The target is ribosomal protein S6 from Glaucocystis: MSITTLKKLQNLNDYETVYILKPDLTASSIMEDIQKYQSLLLEKGADKFIIQNRGKCELVNPVNKFTYGVYVQMNYKAEGKIISLLEKALRLNENVLRFLTIKK

The starting binder is a nanobody: QVQLVETGGGLVQAGGSLRLSCATSGFTSSLLSKGWYRQAPGKERELVASISSGGSTNYADSVKGRFTISRDNAKNTISLEMNSLKPDDTAVYYCNIRHELLGVFTNWGQGTQVTVSS

Predicted starting complex, target first:
């Protein structure tokens, strides 16, 4: 446990972010998006990541005729102020059909 | 990928009872609705019963008063107690988990066959 890690734990909250990716993406494209968001959060002091790619899941209400999407879940600790940066990046990514962040 | 496994189906006479079970471990989120669905030949899959993340239950009109959904959080299971079974209840029964806000189902399993003879 480094001094940097102790400083990161100050004012950290538990978050859960789920984002749904287009179903026709390659495994490498999915990994690139996952790594992009994890790196963005790491750069801003988040830690304790648990990231799950749960594969293609059915959408109750299709988006532009997509009936499936790739379900990715991130659980992490972060300062609340970086959530807006993450969600801006998710909103700008055309591969992302939906996303939601929950403070736990 | 994670699959749900349904058990407890079988052949039963009209008026009989069955209890279905499904393990839901491996799915974590704050906002999960869990439920039972069924699909008869030539028909679309329909909701039978659900439990919201907050514990509220919902039933299809055709099964109200006869079926009871329950969950055991310690065992991460959901169950469907089916009483007063009718031939119209014949179908493959599936359990599934839905994210309440994102509207996304988990992958569907193979289901368990329930056949009600007259």
């Amino acid at each position: 446990m480094s001094i940097t890690t102790l400083k990161k734990l100050q004012n950290l909250n538990d978050y859960e972010t789920v984002y749904i990716l287009k179903p026709d993406l390659t495994a490498s494209s999915i990994m690139e998006d996952i790594q992009k968001y994890q790196s963005l959060l790491l750069e801003k002091g988040a830690d304790k990541f648990i990231i799950q790619n749960r594969g293609k899941c059915e959408l109750v209400n299709p988006v532009n005729k997509f009936t499936y999407g790739v379900y990715v879940q991130m659980n992490y600790k972060a300062e609340g102020k970086i959530i807006s940066l993450l969600e801006k990046a998710l909103r700008l990514n055309e591969n992302v059909l939906r996303f939601l962040t929950i403070k736990k | 990928q994670v699959q749900l496994v349904e058990t407890g189906g079988g052949l039963v006479q009209a008026g009989g009872s069955l209890r279905l079970s499904c393990a839901t471990s491996g799915f974590t989120s704050s906002l999960l609705s869990k439920g039972w669905y069924r699909q008869a030949p030539g028909k679309e899959r329909e909701l039978v019963a659900s439990i919201s993340s907050g514990g509220s239950t919902n039933y299809a009109d055709s099964v109200k008063g006869r079926f009871t959904i329950s969950r055991d959080n310690a065992k991460n299971t959901i169950s469907l107690e089916m009483n007063s079974l009718k031939p119209d209840d014949t179908a493959v029964y599936y359990c599934n988990i839905r994210h309440e806000l994102l509207g996304v189902f988990t992958n569907w399993g193979q289901g368990t066959q329930v056949t009600v003879s007259s």

The site lies mostly on the target's β-strands. It combines hydrophobic side chains (Val18, Ile20, Leu59, Tyr71, Phe99, Leu100, Ile102) with polar and charged ones (Glu16, Arg54, Glu58, Gln73, Arg98). Numbering is sequential along each chain and follows no antibody scheme. Every structure and outcome here is computed, and none is measured.

The first mutation is Phe105→His, in the binder's CDR3. The starting nanobody cannot be placed reliably on the target, so the phenylalanine has no assignable contacts. The mutant comes out far ahead in the prediction and becomes the working design. His105 rests against target Glu58, and their backbones hydrogen-bond. Phenylalanine could make that bond too, so the advantage may lie in having a smaller, polar ring beside a carboxylate.

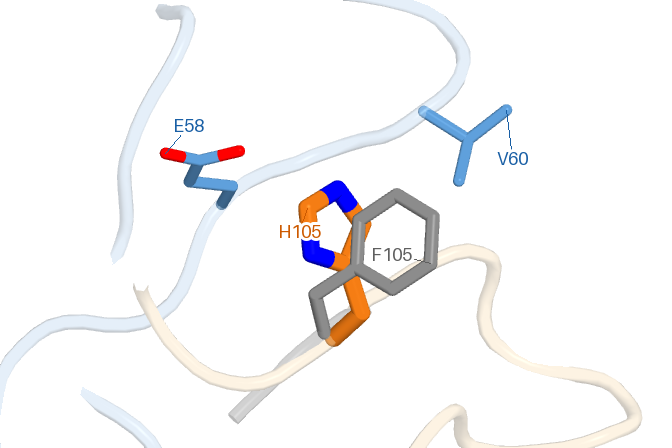
Phe105→His near target Glu58 and Val60, with the old side chain gray, the new one orange and target residues blue. The close-ups each come from a single predicted structure, whose polar contacts are dashed; some don't hold up in repeat predictions, and the text doesn't count them.

In CDR1, Ser29→Asn replaces a serine that hydrogen-bonds to target Glu16. The modelled interaction gets weaker, and serine stays. Asn29 bonds to target Glu16 and Tyr71, and binder Val104 gains contact with target Cys57. These additions do not explain the loss, though the larger side chain may be awkward to accommodate.

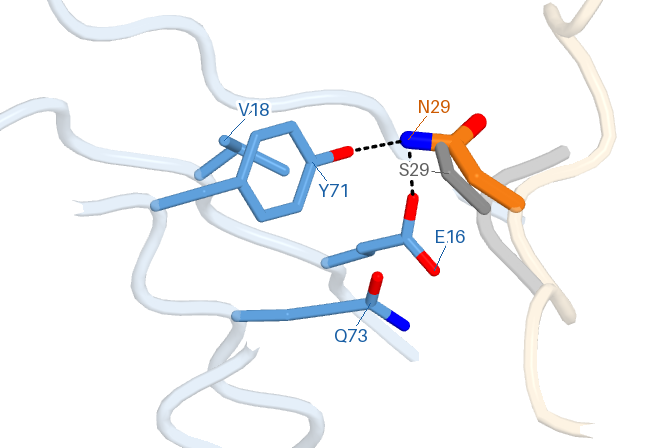
Ser29→Asn with target Glu16, Val18, Tyr71 and Gln73.

Phe27→Trp enlarges a CDR1 ring that lies against target Arg54 and Tyr71. This design is superior by the score and is carried forward. Trp27 retains those partners and also reaches target Cys57, probably because the broader indole covers more of the patch.

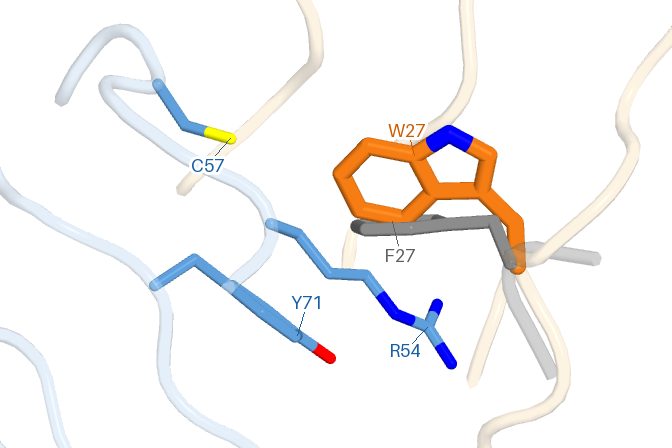
Phe27→Trp beside target Arg54, Cys57 and Tyr71.

Next door, Thr28→Pro changes a residue that only grazes target Glu16, Gln52, Arg54 and Gln73. It is predicted to be very harmful and is dropped. Pro28 leans on Arg54, but binder Ser29 loses its hydrogen bond to Glu16. Proline restricts the backbone and lacks an amide hydrogen, either of which could unsettle this loop.

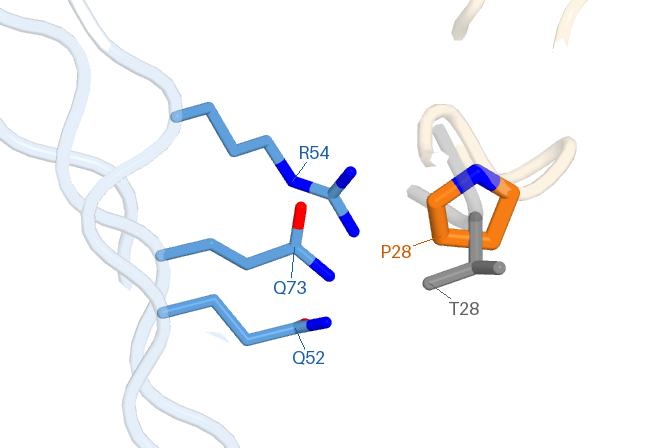
Thr28→Pro with target Gln52, Arg54 and Gln73.

Ser29→Gly removes the binder hydroxyl that bonds to target Glu16. By the model, the result is much more likely to bind, and it becomes the working design. Gly29 itself scarcely meets target Glu16 and Gln73, and binder His99 eases away from target Tyr71. However, the backbone of binder Thr28 now hydrogen-bonds to target Arg54 and Gln73. Glycine's size or flexibility seems to let the loop settle onto the sheet, which would also fit the asparagine result.

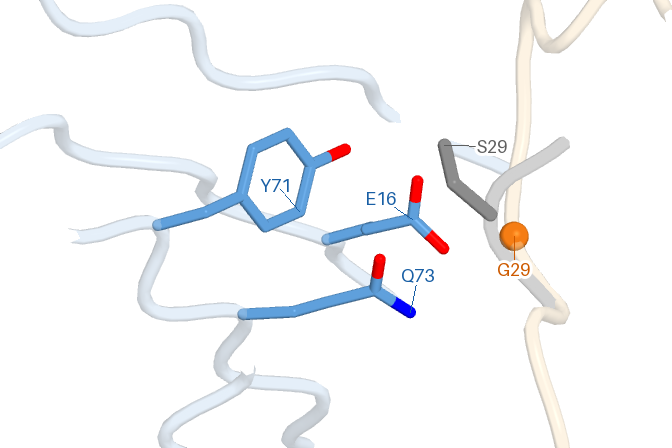
Ser29→Gly near target Glu16, Tyr71 and Gln73.

Ser30→Arg alters a CDR1 serine that holds target Glu16 through its backbone and its hydroxyl. The design comes out behind in the prediction and is set aside. Arg30 keeps the backbone bond and lies along target Glu16, Ile102 and Lys104, but forms no salt bridge. The extra surface apparently does not repay the lost hydroxyl bond.

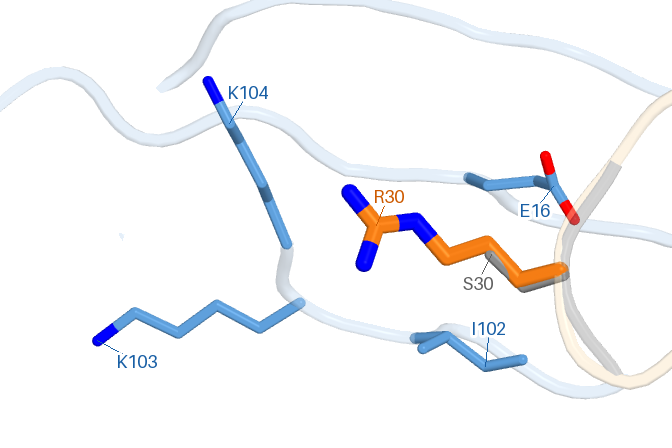
Ser30→Arg with target Glu16, Ile102, Lys103 and Lys104.

Trp27→Tyr puts a phenol in place of the binder indole that spans target Arg54, Cys57 and Tyr71. It is inferior by the score, so tryptophan remains. Tyr27 contacts only Arg54, suggesting that it covers too little of the patch. At target Glu58, binder Trp108 gains a hydrogen bond while binder His105 loses its packing.

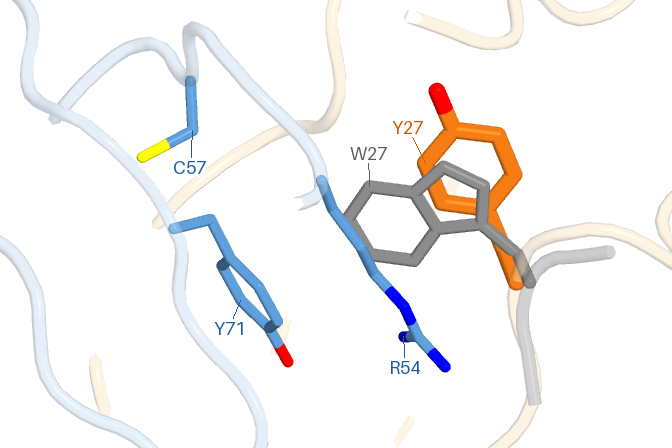
Trp27→Tyr beside target Arg54, Cys57 and Tyr71.

In CDR3, Leu102→Trp replaces a leucine that nestles against target Val18, Phe99 and Leu100 and bonds through its backbone to target Arg98. The modelled interaction gets much weaker, and leucine is kept. Trp102 extends the packing to target Ile20 and Arg98, but the backbones of binder residues 102 and 103 no longer bond to Arg98, and binder His105 stops resting on target Glu58. The bulky ring probably displaces the loop.

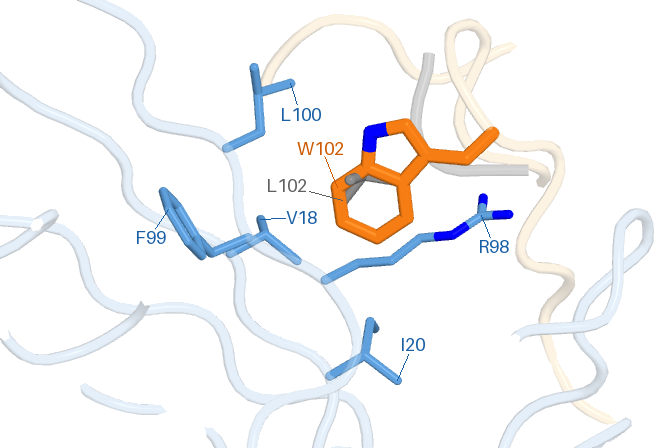
Leu102→Trp among target Val18, Ile20, Arg98, Phe99 and Leu100.

Leu31→Ile moves the branch point of a CDR1 side chain that touches target Ile102. The design falls far behind in the prediction and is discarded. Ile31 still meets Ile102, while binder Asn107 loses its bond to the backbone of target Lys56. Branching nearer the main chain may strain the loop, but the contacts do not account for so large an effect.

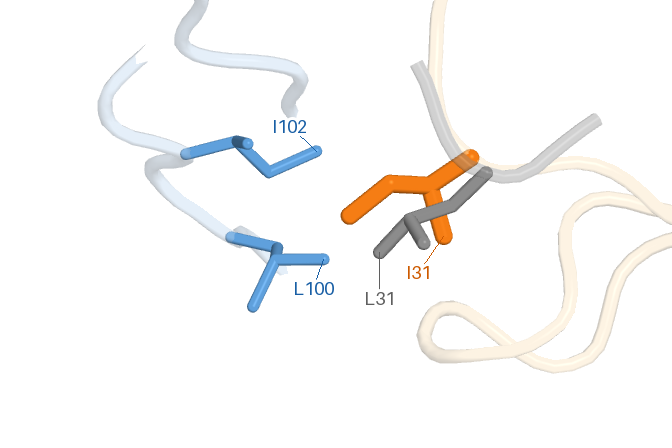
Leu31→Ile next to target Leu100 and Ile102.

His99→Trp changes a CDR3 residue in only glancing contact with target Tyr71 and Leu100. The model finds this design far less likely to bind, and histidine stays. No dependable binding arrangement emerges, so there are no new contacts to inspect. One possibility is that the indole has no room at the base of the loop.

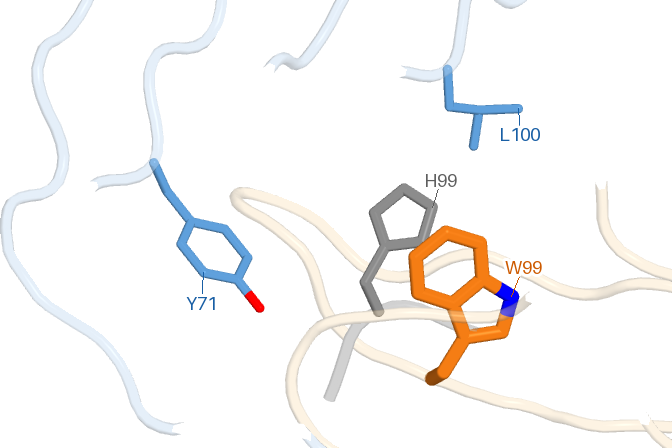
His99→Trp with target Tyr71 and Leu100.

Trp27→Gln puts a flexible amide where the binder's ring lies over target Arg54, Cys57 and Tyr71. The mutation is predicted to be harmful and is not retained. Gln27 merely brushes Arg54, and a new hydrogen bond from binder Trp108 to target Glu58 seems insufficient to replace the aromatic packing.

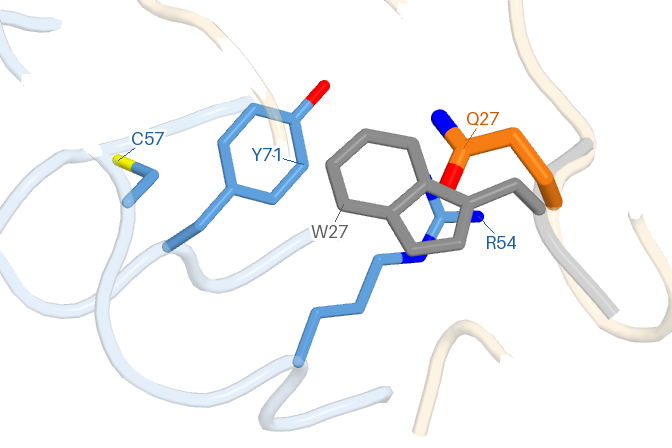
Trp27→Gln near target Arg54, Cys57 and Tyr71.

Trp27→Glu brings a negative charge to the same target patch of Arg54, Cys57 and Tyr71. By the score it is far inferior, leaving the working design unchanged. Glu27 forms a salt bridge with Arg54, and CDR3 picks up contacts with target Val60 and Arg98. Yet binder Thr28 loses its backbone bonds to target Arg54 and Gln73, and binder Asn107 lets go of target Lys56. The charge pair probably cannot offset those losses on top of the missing ring.

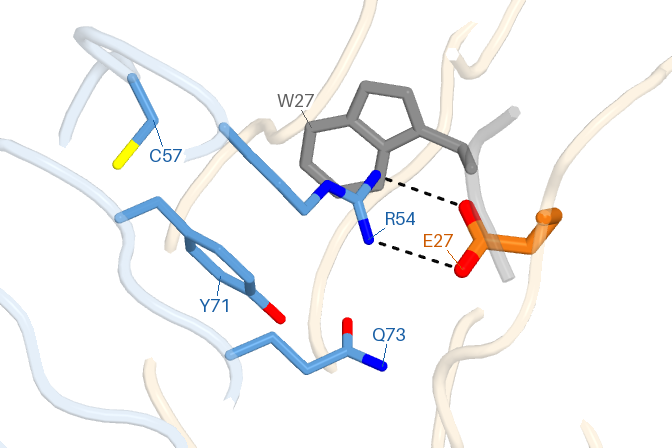
Trp27→Glu with target Arg54, Cys57, Tyr71 and Gln73.

Asn107→Ser shortens the CDR3 side chain that bonds to the backbone of target Lys56. It is predicted to be harmless but no real help, so the working design keeps asparagine. Ser107 only skims target Lys56, Cys57 and Tyr68, while binder Leu102 gains packing against target Arg98. Either the asparagine's bond is worth little or the new contact compensates.

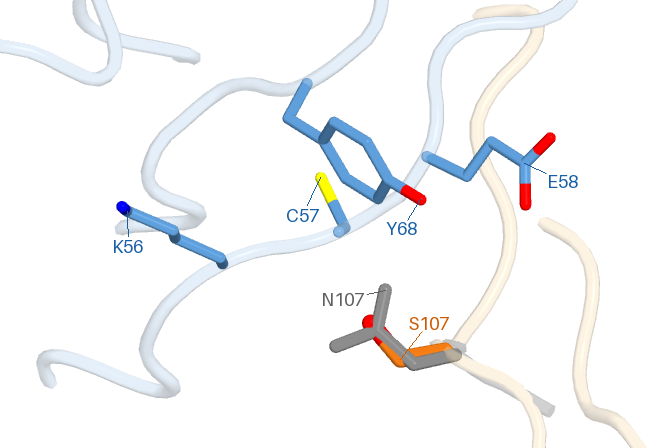
Asn107→Ser beside target Lys56, Cys57, Glu58 and Tyr68.

Ser30→Asp substitutes a carboxylate for the CDR1 hydroxyl bonded to target Glu16. The modelled interaction weakens sharply, and the mutation is dropped. Asp30 preserves the backbone bond and touches target Lys104, but its charge sits close to that of Glu16. Repulsion added to the lost hydroxyl bond would explain why it fares worse than arginine.

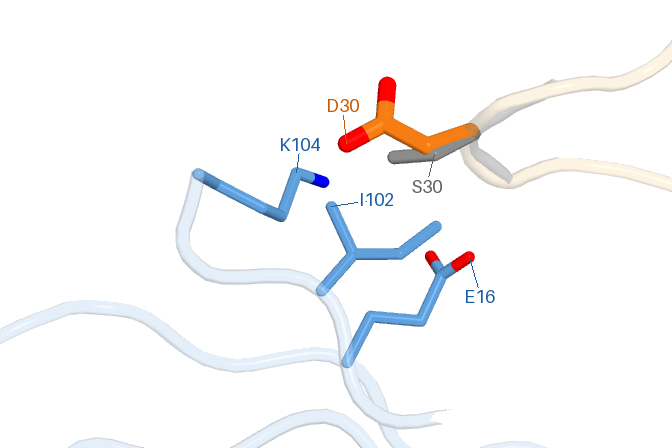
Ser30→Asp with target Glu16, Ile102 and Lys104.

Gly29→Ile adds a branched side chain where the binder lightly touches target Glu16 and Gln73. This design comes out far behind in the prediction, so glycine stays. The nanobody can no longer be positioned with confidence. Taken with glycine, serine and asparagine, the result suggests that increasing bulk here keeps CDR1 from seating.

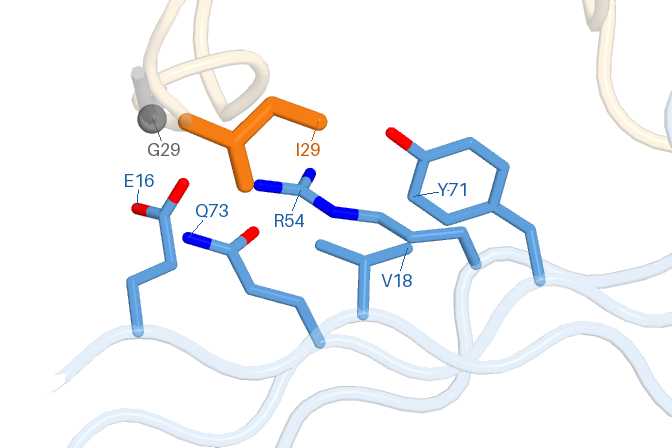
Gly29→Ile among target Glu16, Val18, Arg54, Tyr71 and Gln73.

Trp27→Val swaps the binder ring covering target Arg54, Cys57 and Tyr71 for a small hydrophobic group. Binding is less likely by the model, and tryptophan is retained. Val27 makes no consistent contact, presumably because it is too short. Binder Thr28 loses its backbone bond to target Gln73 and gains a bond to target Gln52, while binder Asn107 releases target Lys56. New CDR3 contacts with target Val60 and Tyr71 apparently do not make up the difference.

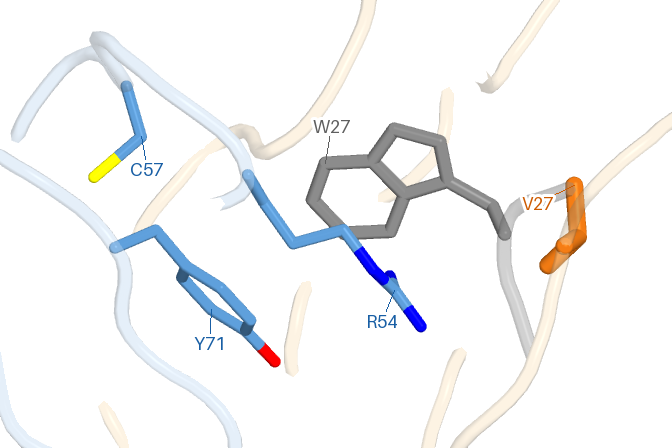
Trp27→Val near target Arg54, Cys57 and Tyr71.

The best design overall carries Phe27→Trp/Ser29→Gly/Phe105→His. It is far superior to the start by the score, and its interface is predicted with confidence. Its sequence is: QVQLVETGGGLVQAGGSLRLSCATSGWTGSLLSKGWYRQAPGKERELVASISSGGSTNYADSVKGRFTISRDNAKNTISLEMNSLKPDDTAVYYCNIRHELLGVHTNWGQGTQVTVSS

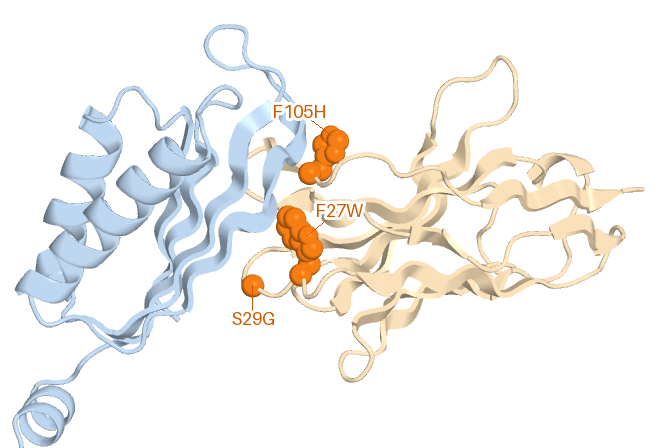
The whole final complex, with the target pale blue, the binder pale orange and the side chains that differ from the start as orange spheres.

The predictions favor a binder that lays the backbones of CDR1 and CDR3 against the target. In CDR1, that means a broad aromatic at 27, with tryptophan the best tried, over target Arg54, Cys57 and Tyr71. Glycine is preferred at 29, where it appears to let the backbone of binder Thr28 reach target Arg54 and Gln73. Position 30 favors serine's small, neutral hydroxyl for target Glu16, and position 31 favors leucine against target Ile102.

In CDR3, the favored design has leucine at 102 against target Val18, Phe99 and Leu100, and histidine at 105 alongside target Glu58. Between them, the backbone of binder Gly103 bonds to target Val60 and Arg98, and binder Val104 sits among target Ile20, Cys57, Leu59 and Tyr71. Those glycine and valine positions were never varied, so their preferences are untested. Position 107 accepts either asparagine or serine.

The predictions argue against proline at binder position 28, bulk at 29, charged residues at 27 or 30 (especially acids), isoleucine at 31 and tryptophan at 99 or 102. Extra side-chain contact is generally a poor trade in these models when it comes at the expense of the loops' backbone hydrogen bonds.